# Walking a Small Helical Binder Across an Adenylyltransferase Surface

The target is a bifunctional DNA-binding transcriptional repressor/NMN adenylyltransferase from Bacteroidota, and the sequence used here may be only one domain of it. NMN adenylyltransferases make NAD from NMN and ATP. The binder is a 63-residue minibinder. Its structures, and every verdict on its binding below, were computed; nothing was measured in a laboratory.

Target sequence: MDIKLPIKIGITGPESTGKTWLAEQLATYFKTDYTPEYAREYLLKLNRPYSYDDVIEIAKNQWEMINKQQTNNSKVLIYDTEMLVIYVWLIYKYKKCPQWIIDAFHNQSIDLYLLCYPDIEWNYDPLRENPDDRMELFNIYENELIKAKKNYIIVTQQLEQRFANVLNYLKNNYPYIF

Starting binder: MIELNEKERKTLRVALESLRLFLELVADPDQPNRNPEQIAIRAAIAPGDFRRFFERVRRRLAQ

This is the structural model for those sequences.
């Protein structure tokens, strides 16, 4: 068996499910950085409501970042979201998605997806009118991962326990990165 | 027949989809993540989604 290094871990799932926090914990633990979600910085600087074309621009930049990620001496590369998030975003909001984004999801080189489950406490978001939207989105994410036969796990619990569960899974299934 | 409100109907649809996804994961021998750990996690989620639905209905009907 050929041991593949680095192992590329993509953190995915609905908004407000702790994806960035988990990326930060993993990056700190493995003494490396993570590839950030481009949408966050882009939308913070946008002084108008975003449009379909803005999401396409975000997609282009995220794809570049995923493909330009340079290995350091780390045995792990960590991605705070990836092309599935953009695909789901476009389909859920606009009911359409360019084929190149669909292809990018299928072809992106991620070895393990960490699908963040929307815990009941995270349904308490004052900016959210319908907490069931995160649960519906979670199912859409999982459906796409299953259809594409991606290697994924569902990440449950909160904060320190969530991180501990992910580390335990990695120790059991990817011991050579420790 | 139980008359469900919009919120309860959406919660039920979410729970039904959760069960469907579990069954699809289990039924496809080519799924790459069919190890016992993943199956156990998924199996725990689907009953919880239905439990949330039943509790939502139960609380409304107990008023």

The binder met the target on a helix running from about P131 to I146, and on the nearby strand Y152–I154. The target helix carried acidic residues (D132, D133, E136, E142) alongside more neutral or greasy ones (M135, N139, N143, I146). The loop between helix and strand offered the positive charge of K149.

In the starting model, binder helix 1 lay along the target helix. K10 paired with D133 and E136, R20 hydrogen-bonded to N143, and L21 packed among N139, E142, N143 and I146. A binder loop (D28, Q31, P32, N33) reached K149, I146 and Y152. Binder helix 2 placed I41 and I45 against I154, with I45 also touching Y117, while R42 and R56 paired with E142 and D132.

Each step below was compared with the running best, the most favorable design up to that point.

## Step 1: N33G

Status of N33G: predicted affinity improved over the running best, which here was the starting design. G33 was carried forward.

Position 33 is in the binder's loop. N33 had hydrogen-bonded to the backbone of Y152 and packed against that residue, whereas G33 only grazed N151 and Y152. Elsewhere, P32 gained packing on K150 and N151, and S18 gained a hydrogen bond to N139. L21 lost its contact with E142, and I45 lost its contact with I154. Glycine has no side chain and is unusually flexible, so it may have let the loop settle more closely, though the contacts alone don't prove it.

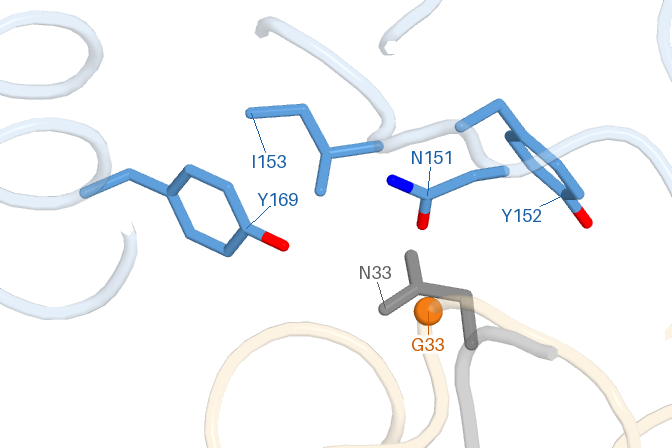
Close-up of N33G, with the old side chain in gray, the new residue in orange and target residues N151, Y152, I153 and Y169 in blue. Here and below, any dashes link polar atoms that lie close in one sampled model; the text counts only contacts that most of the models share.

## Step 2: P32V

When P32V was modeled, the complex with the target was predicted to be destabilized. The running best kept P32.

This loop residue sat next to G33 and packed against K149, K150 and N151. V32 held no lasting contact with the target, and neighboring Q31 lost its packing on I146. Valine is also nonpolar, so greasiness alone can't account for the change. Proline's rigid ring probably helped hold the loop in place.

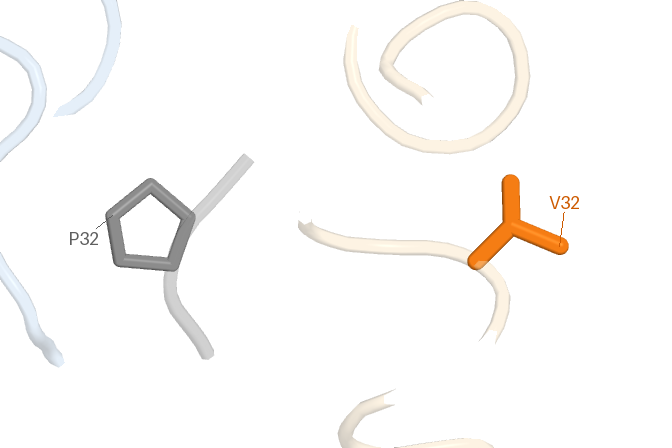
Close-up of P32V, with the old binder laid onto the new pose; no target residue is close enough to be drawn.

## Step 3: R20Q

For the R20Q variant, predicted affinity for the target fell far below the running best. R20 stayed.

On binder helix 1, R20 hydrogen-bonded to N143 of the target helix. Q20 made no steady contact, and the whole pose shifted. The loop lost D28's salt bridge with K149, along with Q31's packing on I146 and P32's on K149. New contacts, including L25 on I146 and N35 with the backbone of Y152, did not make up for this in the prediction. Glutamine is polar but shorter than arginine and uncharged, so it was probably a poor replacement for that reach.

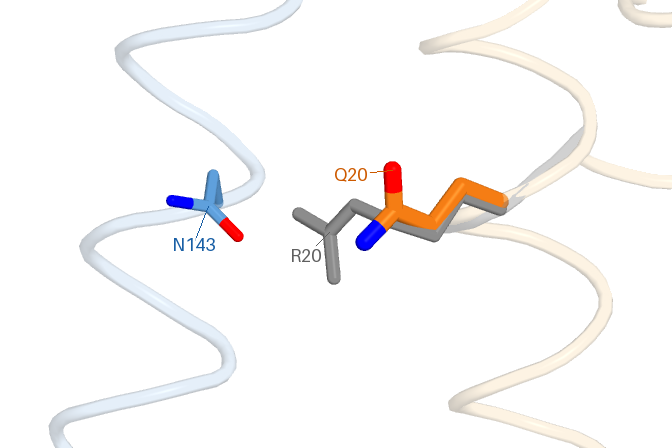
Close-up of R20Q, with target residue N143.

## Step 4: Q38M

Due to Q38M, the predicted interaction was badly undermined. Q38 was kept.

Q38 lay on binder helix 2, facing the target strand. It packed on I153, and its side chain hydrogen-bonded to the backbone of I154. With methionine there, the model found no placement it could trust, so the new contacts can't be described. Methionine is similar in length but can't replace glutamine's hydrogen bond, which is a likely part of the problem.

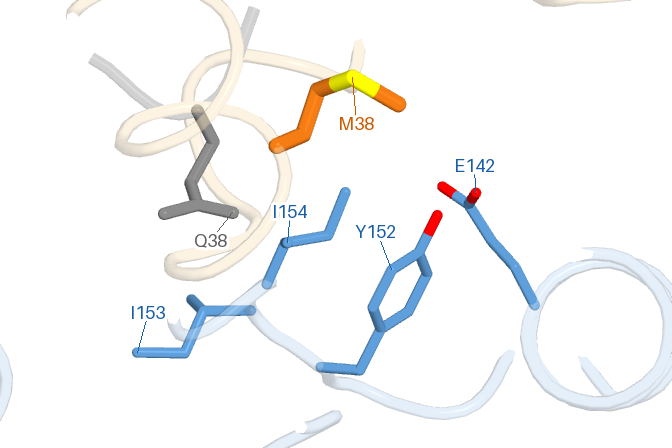
Close-up of Q38M, with the variant laid onto the earlier design's pose and target residues E142, Y152, I153 and I154.

## Step 5: L21R

Binding outlook for L21R: likely negative, and by a wide margin. L21 remained in the running best.

L21, on binder helix 1, packed against N139 and N143 of the target helix. R21 gave no reliable pose, so there were no new contacts to interpret. The change put a long, positively charged side chain where a compact greasy one had been, and this was probably hard to accommodate.

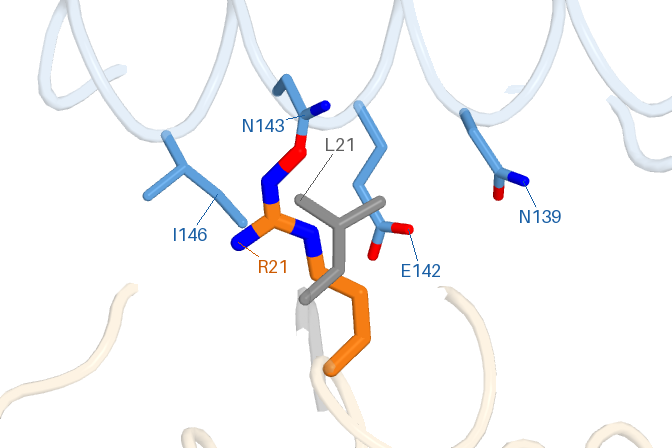
Close-up of L21R, with target residues N139, E142, N143 and I146.

## Step 6: E37Q and G48R

In silico, the E37Q and G48R variant's affinity improved over the running best. Both mutations were carried forward.

Both positions are on binder helix 2, and neither had touched the target steadily before. Q37 now packed on I153 and hydrogen-bonded to the backbone of I154. R48 hydrogen-bonded to Y117 and packed on W122, both in target loops. The pose shifted as well: L25 gained packing on I146, while N35 and Q38 gained hydrogen bonds to the backbone of Y152. D28 lost its salt bridge with K149, and Q31 and E24 lost their packing on I146. Both new side chains could supply polar contacts, but because they arrived together, this step can't say which one mattered more.

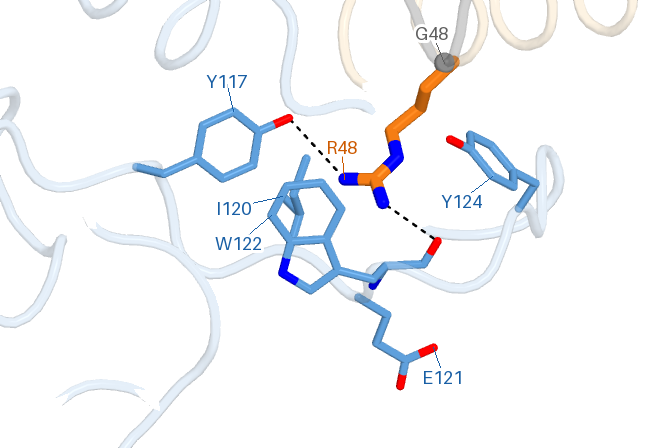
Close-up of G48R, with target residues Y117, I120, E121, W122 and Y124.

## Step 7: I45R

Status of I45R: predicted affinity diminished sharply versus the running best. I45 was retained.

On binder helix 2, I45 packed against the target's Y117. R45 looked busier, touching Y117 and F138, hydrogen-bonding to N139 and forming a salt bridge with E142. Yet L25 lost its packing on I146, N35 its hydrogen bond to the backbone of Y152, and Q37 its packing on I153. A long charged side chain probably suited this spot less well than a compact greasy one, even with an acid in reach.

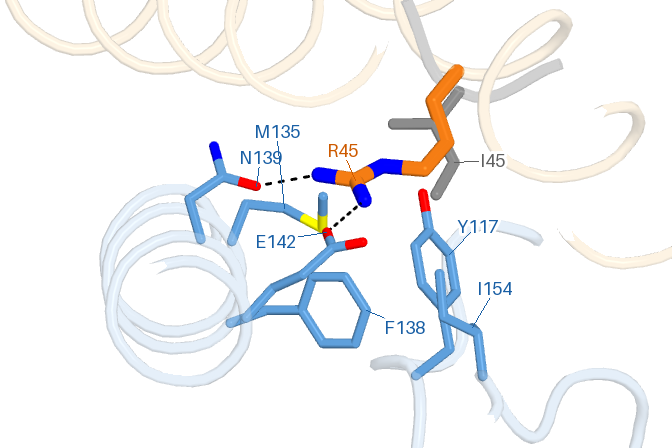
Close-up of I45R, with target residues Y117, M135, F138, N139, E142 and I154.

## Step 8: Q37V

When Q37V was modeled, the complex with the target was predicted to be strongly destabilized. Q37 stayed.

Q37 had packed on I153 and hydrogen-bonded to the backbone of I154. V37 had no steady contact with the target, and I41, also on helix 2, lost its packing on T156. Valine's side chain is shorter and can't hydrogen-bond, which plausibly explains the loss.

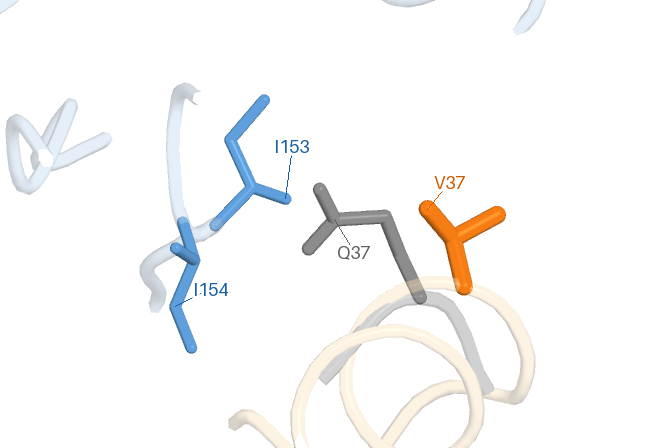
Close-up of Q37V, with target residues I153 and I154.

## Step 9: E24R and N35L

For the E24R and N35L variant, predicted affinity fell far below the running best. Neither mutation was kept.

E24, on binder helix 1, had only grazed I146; R24 packed on it. N35, in the loop before helix 2, had hydrogen-bonded to the backbone of Y152; L35 packed on Y169 instead. The loop regained D28's salt bridge with K149 and Q31's packing on I146, but Q37 lost both of its contacts, and Q38 lost its hydrogen bond to the backbone of Y152. Leucine's side chain can't form the hydrogen bond that asparagine made, which may have contributed, though the step doesn't separate the two mutations.

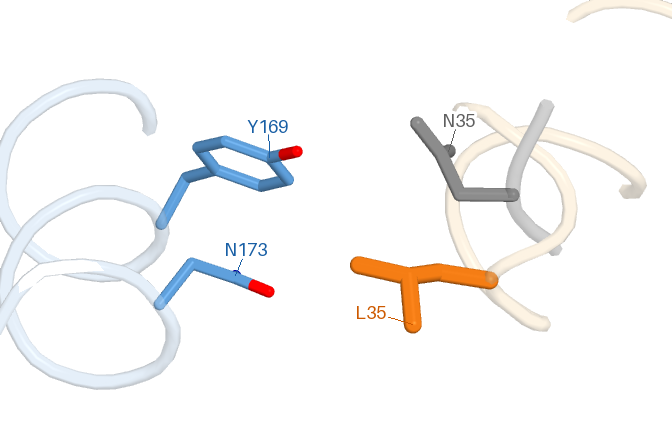
Close-up of N35L, with the old binder laid onto the new pose and target residues Y169 and N173.

## Step 10: Q37F

Due to Q37F, the predicted interaction was badly undermined. The running best still had Q37.

This was a second replacement at the position tested with valine. F37 did find a partner, packing on Y169, but it gave up Q37's contacts with I153 and the backbone of I154. Like valine, phenylalanine has no side-chain hydrogen bond to offer. The two results together suggest that polarity mattered here, not just size.

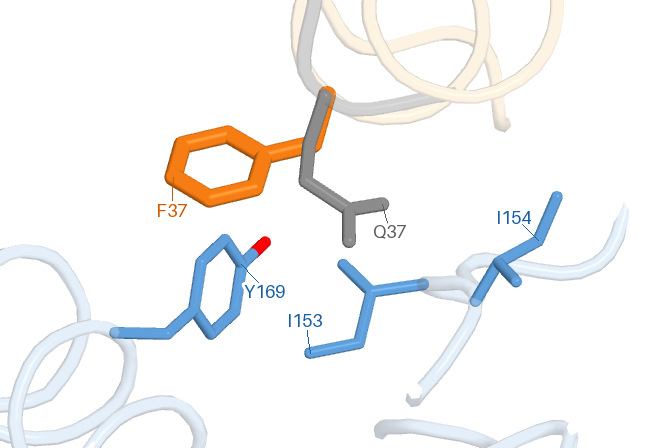
Close-up of Q37F, with target residues I153, I154 and Y169.

## Step 11: L25W

Binding outlook for L25W: likely negative, again by a wide margin. L25 was retained.

L25, near the end of binder helix 1, packed on I146, and W25 did too. The pose shifted, however, and the other end of the helix suffered. K10 lost its salt bridge with D133 and came near K95, a like charge; T11 lost its hydrogen bond to D132, and V14 its packing on M135. Tryptophan is much bulkier than leucine, so it may have forced the helix to move.

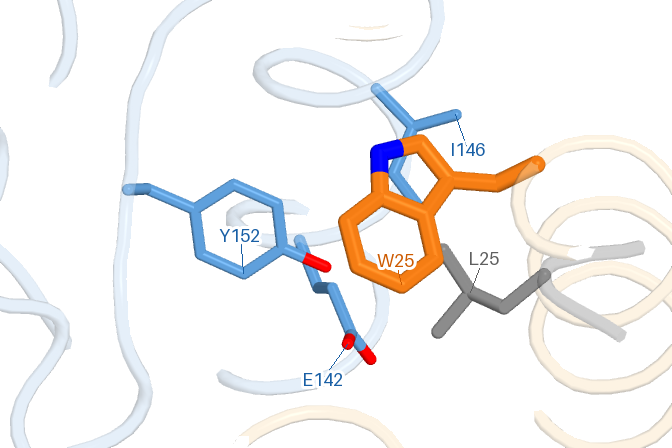
Close-up of L25W, with target residues E142, I146 and Y152.

## Step 12: Q31H

In silico, the Q31H variant's affinity was about on par with the running best. It was not carried forward, so Q31 stayed.

In the loop, Q31 had barely met K149. H31 packed on I146 and K149 and hydrogen-bonded to the backbone of I146. D28 regained its salt bridge with K149, but S18, N35 and Q37 each lost a hydrogen bond, to N139 and to the backbones of Y152 and I154 respectively. The gains and losses may simply have offset each other.

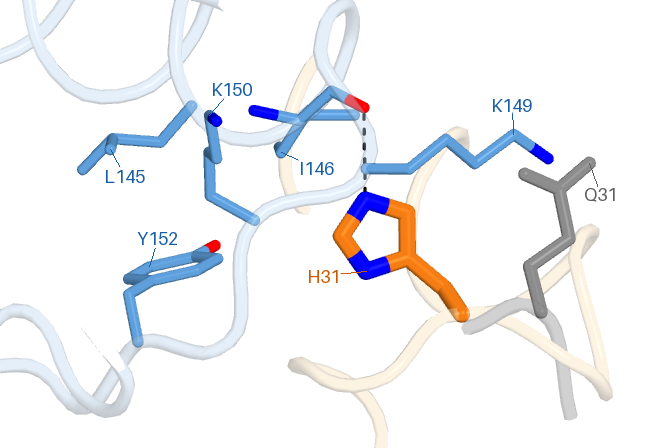
Close-up of Q31H, with target residues L145, I146, K149, K150 and Y152.

## Step 13: L25H and R51V

Status of L25H with R51V: predicted affinity diminished sharply versus the running best. L25 and R51 both remained.

H25 traded leucine's packing on I146 for hydrogen bonds to E142 and Y152. Position 51, on binder helix 2, had no steady target contact before or after. N35 and Q37 lost their contacts with the strand, while Q38 picked up I153 and the backbone of I154. Swapping a greasy side chain for a polar one beside I146 may have been costly, but R51V came along with it, so the blame can't be assigned firmly.

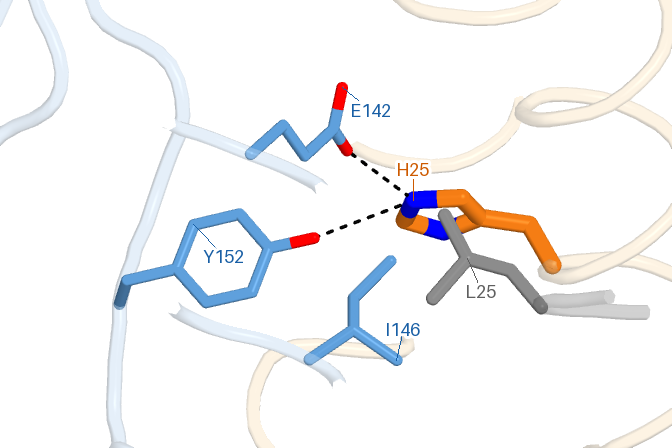
Close-up of L25H, with target residues E142, I146 and Y152.

## Step 14: Q38N

When Q38N was modeled, the complex with the target was predicted to be stabilized. N38 joined the running best.

Q38 had packed on Y152 and hydrogen-bonded to its backbone. N38 kept both contacts and added I153 and I154, including a hydrogen bond to the backbone of I154. In the loop, D28 regained its salt bridge with K149, and Q31 regained its contacts with I146. Q37 lost its packing on I153. Asparagine carries the same polar group as glutamine on a shorter side chain, which probably fit better this close to the strand.

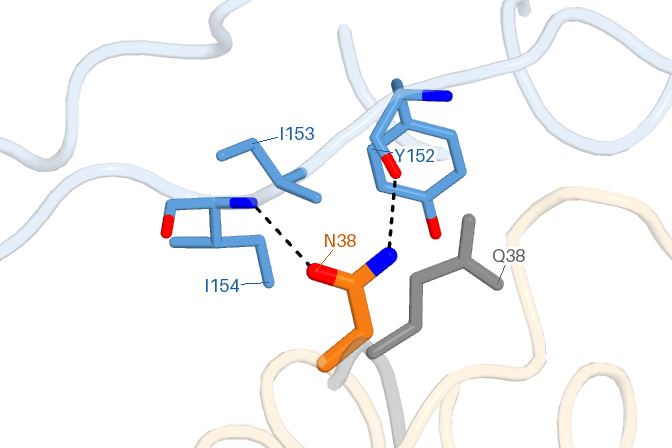
Close-up of Q38N, with target residues Y152, I153 and I154.

## Step 15: D28E and R48Y

For the D28E and R48Y variant, predicted affinity for the target fell relative to the running best. D28 and R48 were kept.

In the loop, D28 had a salt bridge with K149; E28, with the same charge on a longer side chain, made no steady contact. On helix 2, R48 had hydrogen-bonded to Y117 and packed on W122, and Y48 kept only the packing. Q31 also lost its contacts with I146. The lost salt bridge and hydrogen bond both fit the result, but their shares can't be separated.

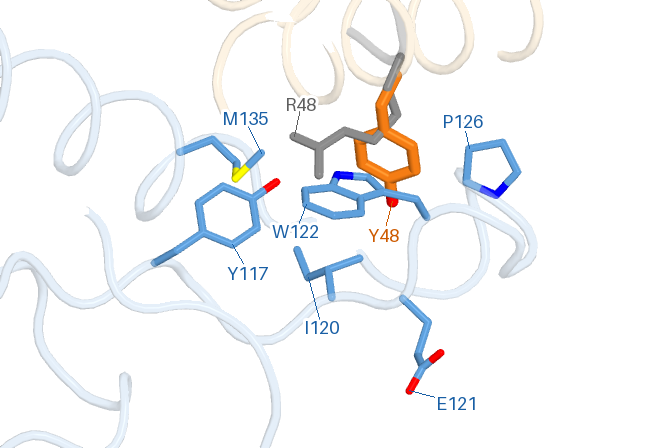
Close-up of R48Y, with target residues Y117, I120, E121, W122, P126 and M135.

## Step 16: G33N

Due to G33N, the predicted interaction was badly undermined. G33 stayed in the running best.

This mutation restored the starting residue in a design that had since changed elsewhere. N33 hydrogen-bonded to the backbone of K150 and packed on Y152, more than G33 had managed. But Q31 lost its packing on I146, and P32 lost K150 and N151. As in the first step, the side chain's own contacts did not track the prediction. Glycine's small size probably suited the loop better.

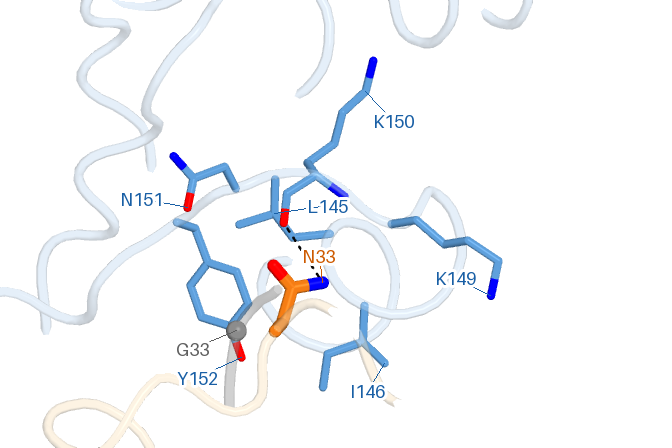
Close-up of G33N, with target residues L145, I146, K149, K150, N151 and Y152.

## The design that emerged

The overall best was the design from step 14, which carried N33G, E37Q, G48R and Q38N. Its affinity was predicted to be far better than that of the starting design, and its modeled interface was confident.

Final binder: MIELNEKERKTLRVALESLRLFLELVADPDQPGRNPQNIAIRAAIAPRDFRRFFERVRRRLAQ

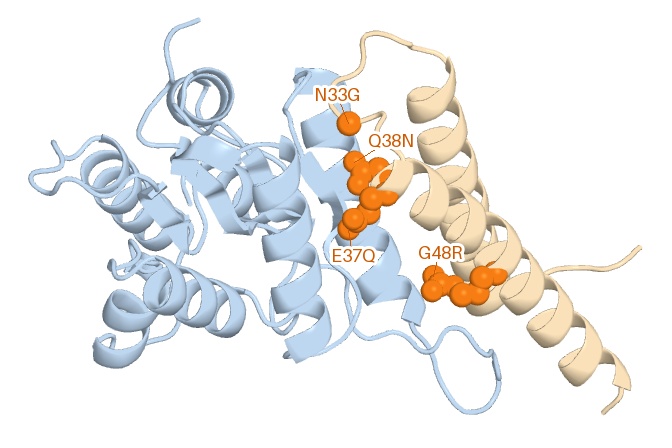
The whole final complex, with the target in pale blue, the binder in pale orange and the side chains that differ from the start as orange spheres.

## What this target wants from a binder

Against the target helix, the predictions favor a mix of greasy and positive side chains. L21 and I45 should stay compact and nonpolar: arginine was predicted to be far worse at each, even where it found an acid to pair with. L25 beside I146 also seems to call for a mid-sized greasy residue, since tryptophan did badly; histidine did too, though alongside another mutation. R20 should keep its reach to N143. K10, R42 and R56 met the acids D133, E136, E142 and D132 in the final model, and it seems sensible to keep them, although none was tested.

Against the target strand, the predictions favor side chains that can hydrogen-bond to its backbone. Position 37 wants glutamine rather than valine or phenylalanine. Position 38 wants a short polar residue, with asparagine better than glutamine and methionine far worse. N35 may play a similar role, but it was tested only in a pair.

In the loop, the predictions favor glycine at 33 and proline at 32, while position 31 tolerated either glutamine or histidine. D28 opposite K149 and R48 beside Y117 and W122 look useful, but each was changed only together with another residue.

What to avoid is greasy replacements facing the strand's backbone, charge in the greasy spots, and bulk at position 25. Nor should a new contact be taken as progress by itself: several variants gained one and were still predicted to bind worse.